A histidine near the end of a β-strand, flanked in sequence by a valine and a tryptophan, marked the chosen site on nodulation protein S (NodS) from Streptomyces. A 64-residue minibinder was modelled against this strand and the surrounding helices. All structures and outcomes described here were computed, and none was checked by experiment.

Target sequence: MYRDVPDPWHLAERWYERRKYDLTMASLPRDRYRRAFEPACSVGELTVRLAERCDRVVACDRVESAVATARRRTSILPHVDVCHLTVPGQWPLGSFDLVVLSELLYYFDAPTLQRLLGHAVGALEPGGTLVTVHWNHPVPDHRGTGSTLARSSVPCRG

Starting binder: RRVIMLFLDPDGDDVEMYDVSSAADVKDIKVKEEDGKLIIIITDSKDKKYIFVFNPDGTVEFLN

The two are predicted to dock like this:
């Protein structure tokens, strides 16, 4: 049985994402955190990296299949919890000394983004850090057309 | 409270990091929309403002 070799476009995309995650981790001002929150964790690639430097990680995504994949990826990491939650309408309980918003902000309209950032700062304990990571390149899609902004009606219990 | 904004150029040459609260805590974050742009205004505890503009095409500008 032979594995497929990735095409060049896939290799370039993997390099960008790996570099993004490495730079995100390098930007963190402490070597270790008590409890991190990563909403919109997708398939858990950053989540696994956060787990190396955090006593606890809470990750979430609105997409059930992404959550399932992230749970499998983190299955051997007992200090990682991956939840099916849609921010900002649903928010985990407790406080964090790290919140990471990676490539997320441009999916929200202004009132919703205001609520997201308010929750993120409000969930930080004193001395806590909010990190945001942004693609700085023209994209064909528009933030205002995304349907994810309307998915806040179901409360979540963590 | 500390806010770090990391901006990545997909061509790989430019990485910009803004440590908004390195000298002072974040007091407030406001978001408004003007002309299809999202504008994030961060105010630190010394009342200095940091303004980030997210353009409709996905590009980001720092004005301060």

In the starting model, the binder's first strand paired with the target's, its R2, I4, L6 and L8 making backbone hydrogen bonds along target residues G128 to N136, including the histidine, H134. Binder I29, V31, L38 and I40 met the target helix bearing A110, L113, Q114 and L117. Each design was built on, and compared with, the best so far, termed the baseline.

The first design, L6H/V31Y, was predicted to impair binding severely. Binder H6 kept the strand pairing but exchanged leucine's packing on target L23 for a hydrogen bond to S27. Binder Y31 lost valine's contacts with target A110 and L113 and its backbone hydrogen bond to Q114, lying against Q114 and L117 instead. A polar ring in a nonpolar patch and a bulky ring against the helix were both plausible causes.

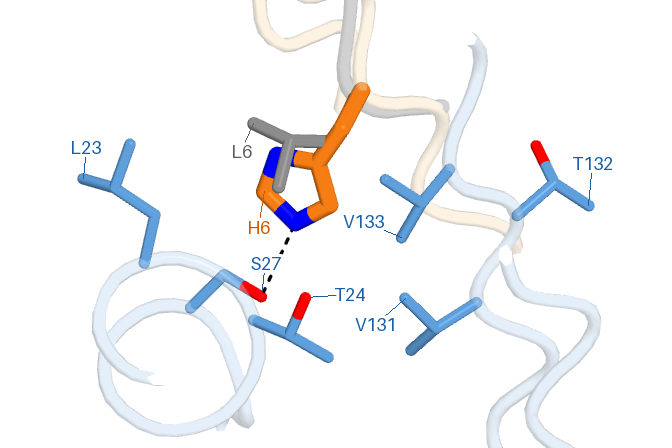
L6H beside target L23, S27 and V133, with the old side chain in gray, the new one in orange and target residues in blue. In every panel, a dashed line is a polar contact in that particular model; a bond that most other predictions lack is treated as absent in the text.

With V3I/N55D/D57F, predicted affinity was essentially unchanged. Binder I3 packed on target L130 as valine had, position 55 made no lasting contact, and F57 only grazed target N136. The binder shifted, losing the contact of its T59 with target P138 and the hydrogen bond from its V60 to N136, at no evident net cost.

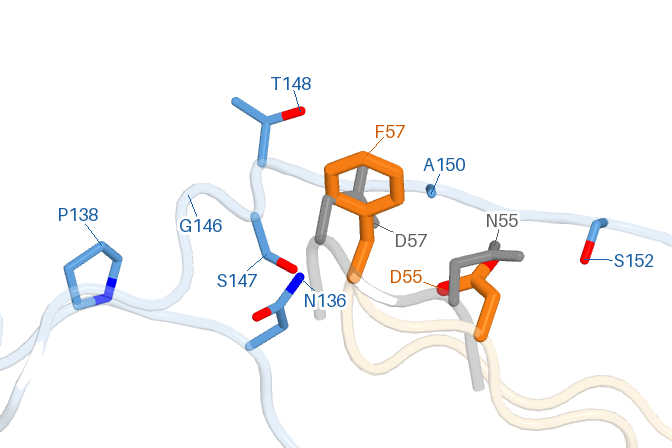
D57F and N55D, shown with target N136, P138 and G146 to T148.

D9Y/L38F left the binder about as likely to bind, by the model. Binder Y9 gained packing and a hydrogen bond with target N136, which aspartate had scarcely reached, while F38 rested on target F108 and D109 in place of A110. These new contacts may have been offset by that loss and by the separation of binder T59 from target P138.

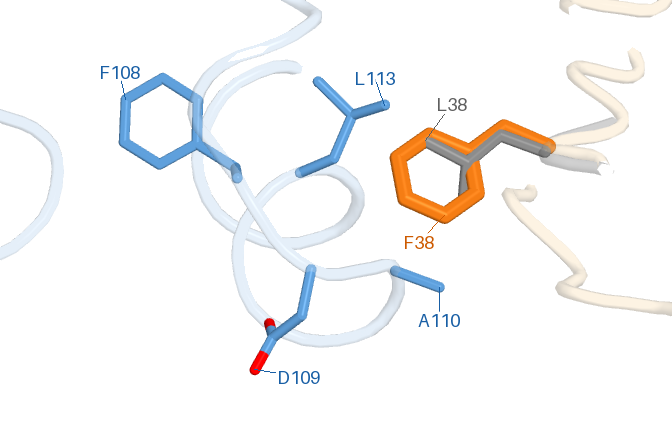
L38F near target F108, D109, A110 and L113, with the old binder laid onto the new pose.

Predicted affinity fell with L6M/G12I/E33R. Binder M6 retained leucine's contacts and added target T24, and R33, like the glutamate before it, hardly met target A110. Binder I12 lost the backbone hydrogen bond that glycine had made to target R19, although binder D13 formed a salt bridge with that arginine. Binder I29 also lost its contacts with target Q114 and V121. No single substitution could be held responsible.

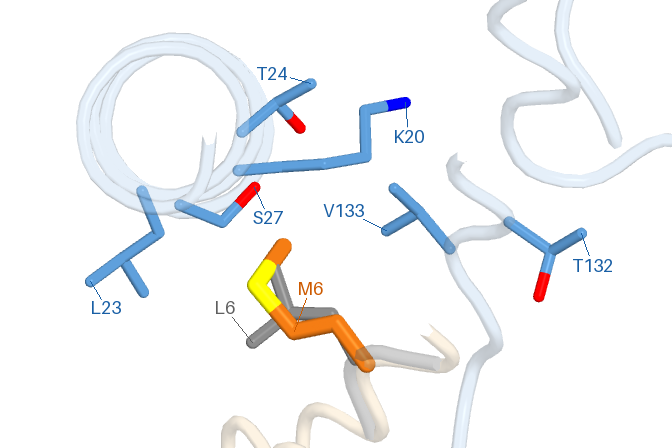
L6M among target L23, T24, S27 and V133.

V60L made no appreciable difference to predicted affinity. The longer binder side chain reached target H134 and preserved the backbone hydrogen bond to N136, but binder I29 lost its hydrogen bond to target Q114.

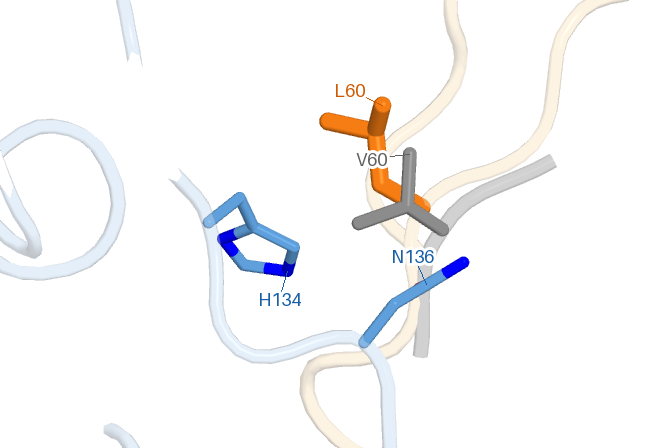
V60L next to target H134 and N136.

M5F was likewise neutral in the model. Methionine at this position in the binder's first strand had only brushed target T132 and H134, whereas phenylalanine packed on T132. The ring was accommodated without apparent advantage.

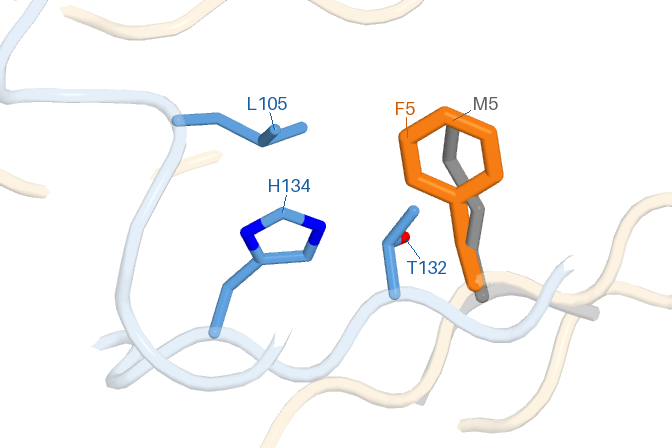
M5F with target L105, T132 and H134.

For L8F, predicted affinity stayed near the baseline. Binder F8 reproduced leucine's packing on target K20, L23 and V133 and its backbone pairing with H134 and N136, suggesting room for either hydrophobic side chain.

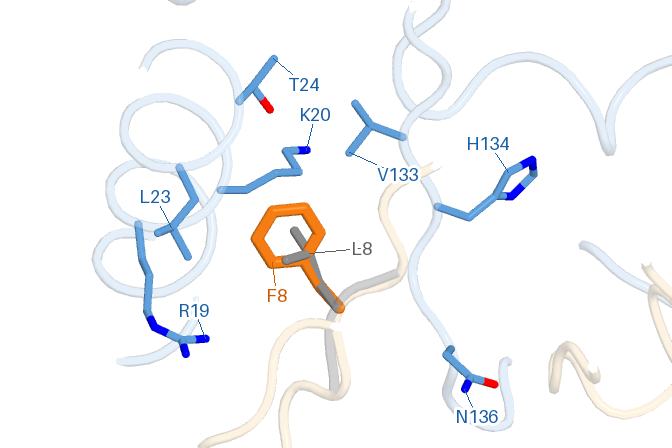
L8F among target K20, L23, V133, H134 and N136.

L6I/D13G was predicted to improve binding and became the baseline. Binder I6 gave up target L23 but kept V133 and the strand pairing; its β-branched side chain is of a kind that favors sheets. Binder G13 made a backbone hydrogen bond to target R19, where aspartate had made no stable contact, perhaps because glycine let the chain turn more freely. Binder G58 also paired with the backbone of target H137. The contributions of the two substitutions could not be separated.

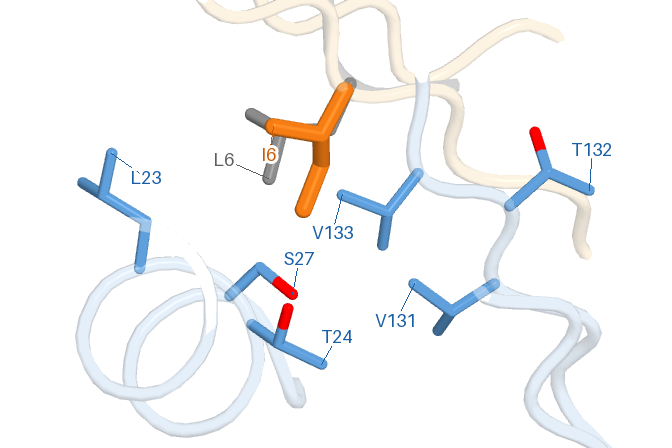
L6I beside target L23, S27, T132 and V133.

S22A had no clear effect on predicted binding. Neither serine nor alanine in this binder loop made lasting contact with the target.

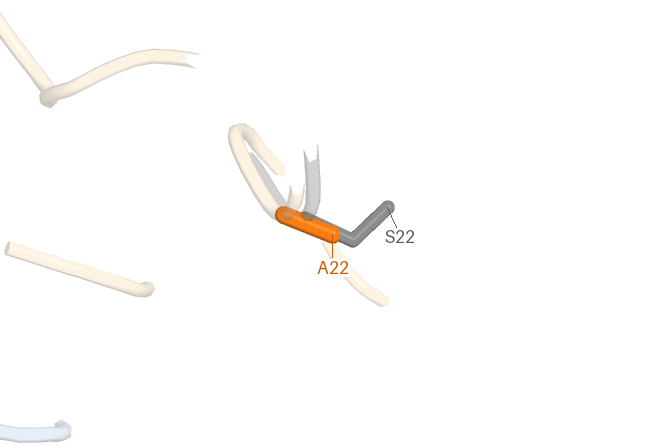
S22A, with no target residue close enough to be drawn.

Predicted affinity rose with G12T/D25P/I42V, and all three substitutions were carried forward. None of the new residues steadily touched the target, and among the old ones only binder G12 had grazed it, near R19. Target T129 merely exchanged binder I4 for R2 as a packing partner. The contacts did not explain the gain, although proline may have stiffened the binder loop at position 25.

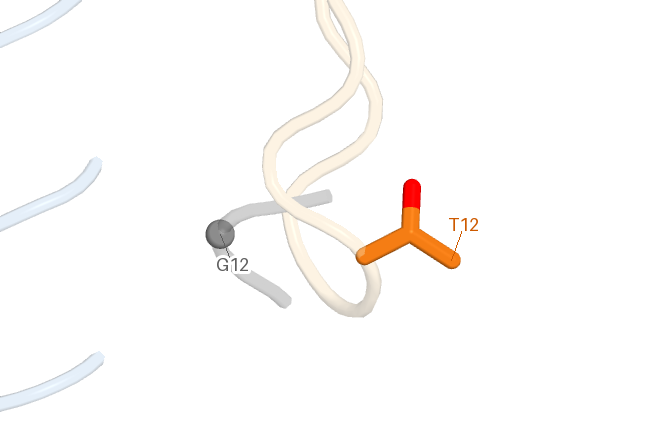
G12T, with the old binder laid onto the new pose and no target residue near enough to be drawn.

After Y50F, predicted affinity was much the same. The substitution removed a hydroxyl from the binder's fifth strand, at a position that engaged the target with neither ring.

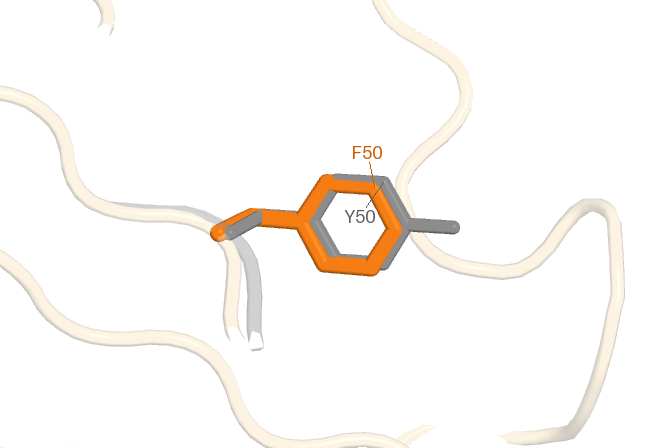
Y50F, with no target residue within drawing range.

R1P made the binder more likely to bind, by the model, and was adopted into the baseline. The binder's terminal arginine had packed on target V121 and hydrogen-bonded to its backbone, whereas proline only skimmed V121, L124 and G128. The gain belonged to this substitution alone, yet came with less contact. A compact, rigid residue may have suited the start of the pairing strand better than a long, charged one.

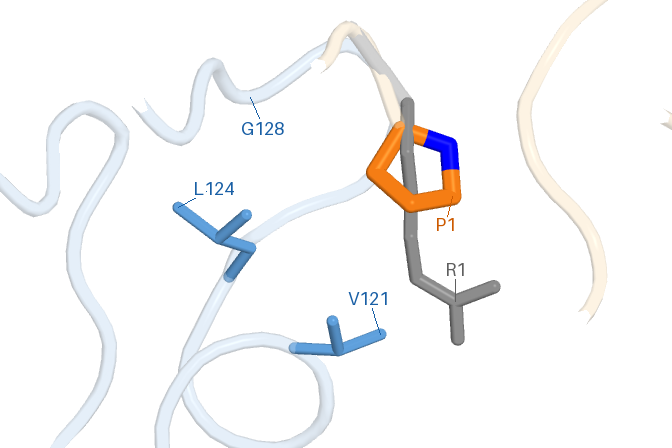
R1P near target V121, L124 and G128.

D11E neither raised nor lowered predicted affinity appreciably. Glutamate in this binder loop kept the charge of aspartate and packed on target H137 as before, while binder D9 gained contact with target N136.

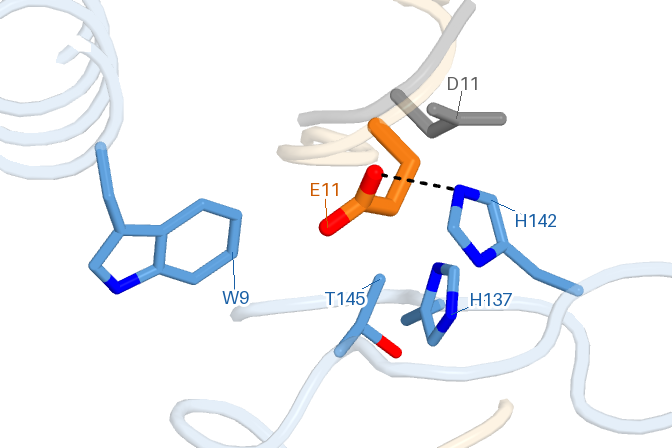
D11E with target W9, H137, H142 and T145.

Predicted affinity also held steady with D11E/D47N. Binder E11 again lay against target H137, although binder T59 lost contact with that histidine. Position 47 stayed clear of the target as either acid or amide.

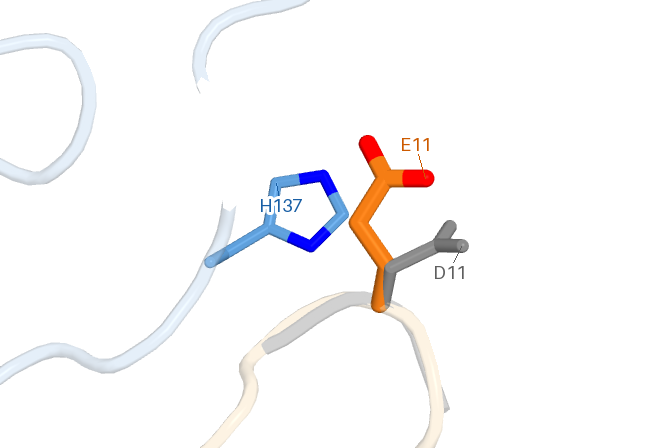
D11E beside target H137.

With V3D, predicted affinity decreased sharply. Binder V3 had packed on target L130, but aspartate hardly touched it. The pose shifted, and the backbone hydrogen bonds from binder I29 to target Q114 and from binder D57 to target V139 were lost, despite some new packing against the helix. A charged residue with poor strand propensity probably suited this nonpolar spot badly, whereas isoleucine had been tolerated in V3I/N55D/D57F.

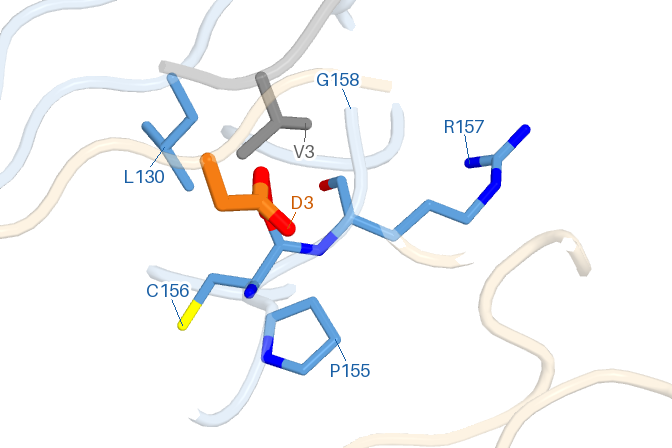
V3D with target L130 and P155 to G158.

F54L/G58T/T59L was far less likely to bind, by the model. Binder L54 contacted target L105 instead of Y106 and H134, against which phenylalanine had packed. Binder T58 lost glycine's backbone pairing with target H137, and L59 lost threonine's packing on H137 and P138. The binder moved, and its D9, D57 and V60 also lost hydrogen bonds to the target loop from N136 to V139. Disengagement from this loop was a plausible cause, but could not be traced to one substitution.

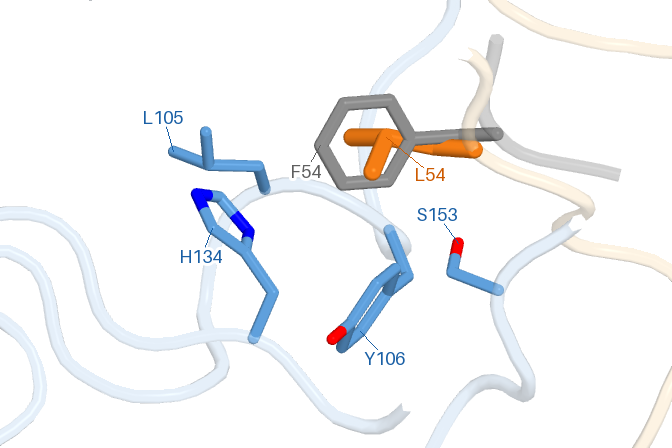
F54L near target L105, Y106 and H134, with the old binder laid onto the new pose.

N55K left predicted affinity about level. Although adjacent to binder F54, neither asparagine nor lysine held a contact with the target, so the added charge had no evident partner there.

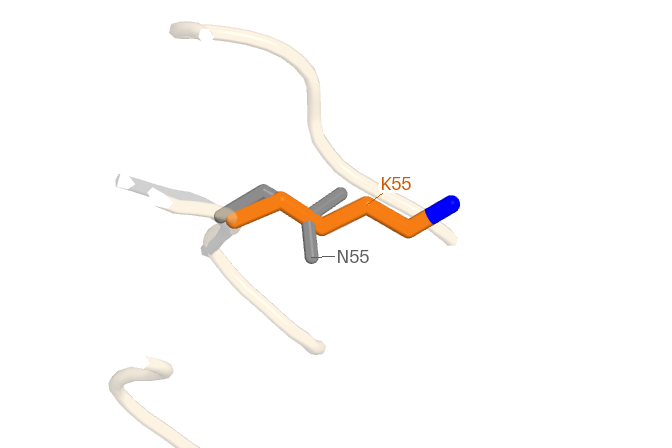
N55K, with no target residue near enough to be shown.

On its own, D47N produced no meaningful change in predicted binding. This binder position again remained away from the target, consistent with the result for D11E/D47N.

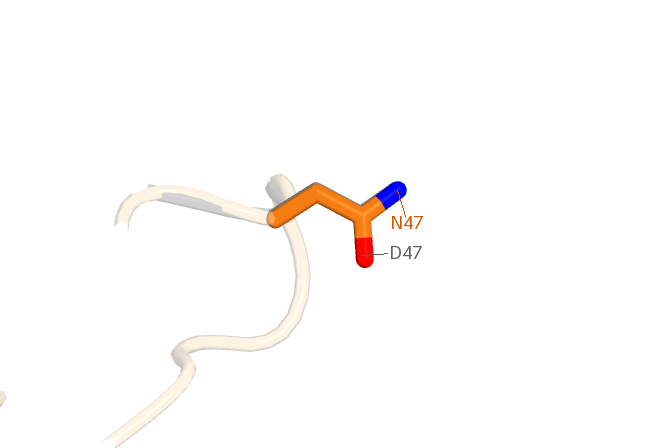
D47N, with no target residue close enough to appear.

Predicted affinity was much lower for V3I/D9P/I40P. Binder I3 only brushed target L130, P9 lost aspartate's hydrogen bond and packing with target H137, and P40 lost isoleucine's packing on target L113. Binder P10 and D11 also parted from target Y16 and H137, respectively. Because V3I had been tolerated earlier, as had tyrosine at position 9, the prolines were the likelier cause. Both fell within binder strands, where proline's constrained backbone and missing amide hydrogen can disrupt a sheet.

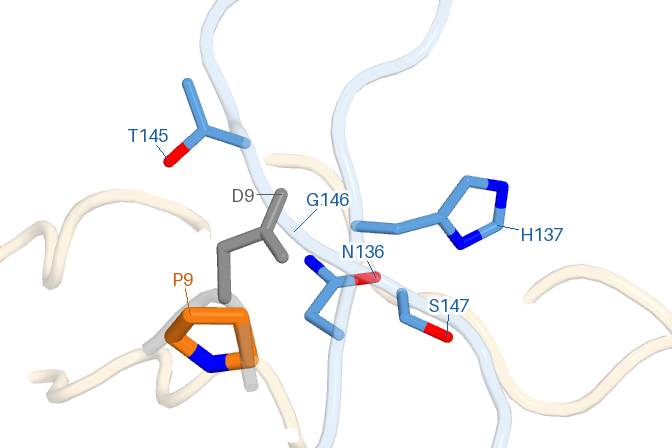
D9P near target N136, H137 and T145 to S147.

The best design overall was the one obtained with R1P, which differed from the start by R1P/L6I/G12T/D13G/D25P/I42V. Its predicted affinity was far higher than that of the starting binder, and its interface was modelled with confidence.

Final binder: PRVIMIFLDPDTGDVEMYDVSSAAPVKDIKVKEEDGKLIIIVTDSKDKKYIFVFNPDGTVEFLN

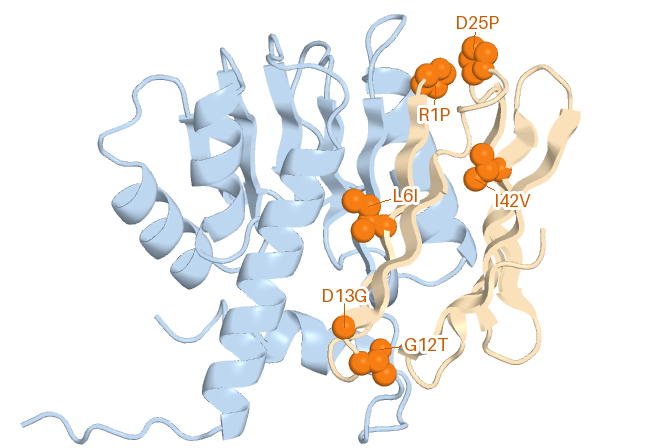
The final complex, with the target in pale blue, the binder in pale orange and side chains that differ from the start as orange spheres.

Taken together, the predictions favored a binder that extended the target's sheet, pairing positions 2, 4, 6 and 8 with target G128 to N136. Along this strand they favored valine at position 3 against target L130, isoleucine at 6 against V133, and leucine or phenylalanine at 8 against K20 and L23. Proline was preferred to arginine at position 1, and glycine at 13, adopted together with I6, offered its backbone to target R19. On the flanks, the best design kept aliphatic V31, L38 and I40 against the target's A110 to Q114 helix and aromatic F54 against target Y106 and H134. Its D9 and D57 to V60 held the target loop from N136 to V139, largely through hydrogen bonds.

The clearest thing to avoid, by the model, was aspartate at binder position 3. On the weaker evidence of combined substitutions, the predictions also disfavored prolines at strand positions 9 and 40, histidine at 6 with tyrosine at 31, and joint replacement of F54, G58 and T59. Larger side chains at 5, 8 and 60 brought no predicted benefit, and positions 22, 47, 50 and 55 were indifferent to the substitutions tried.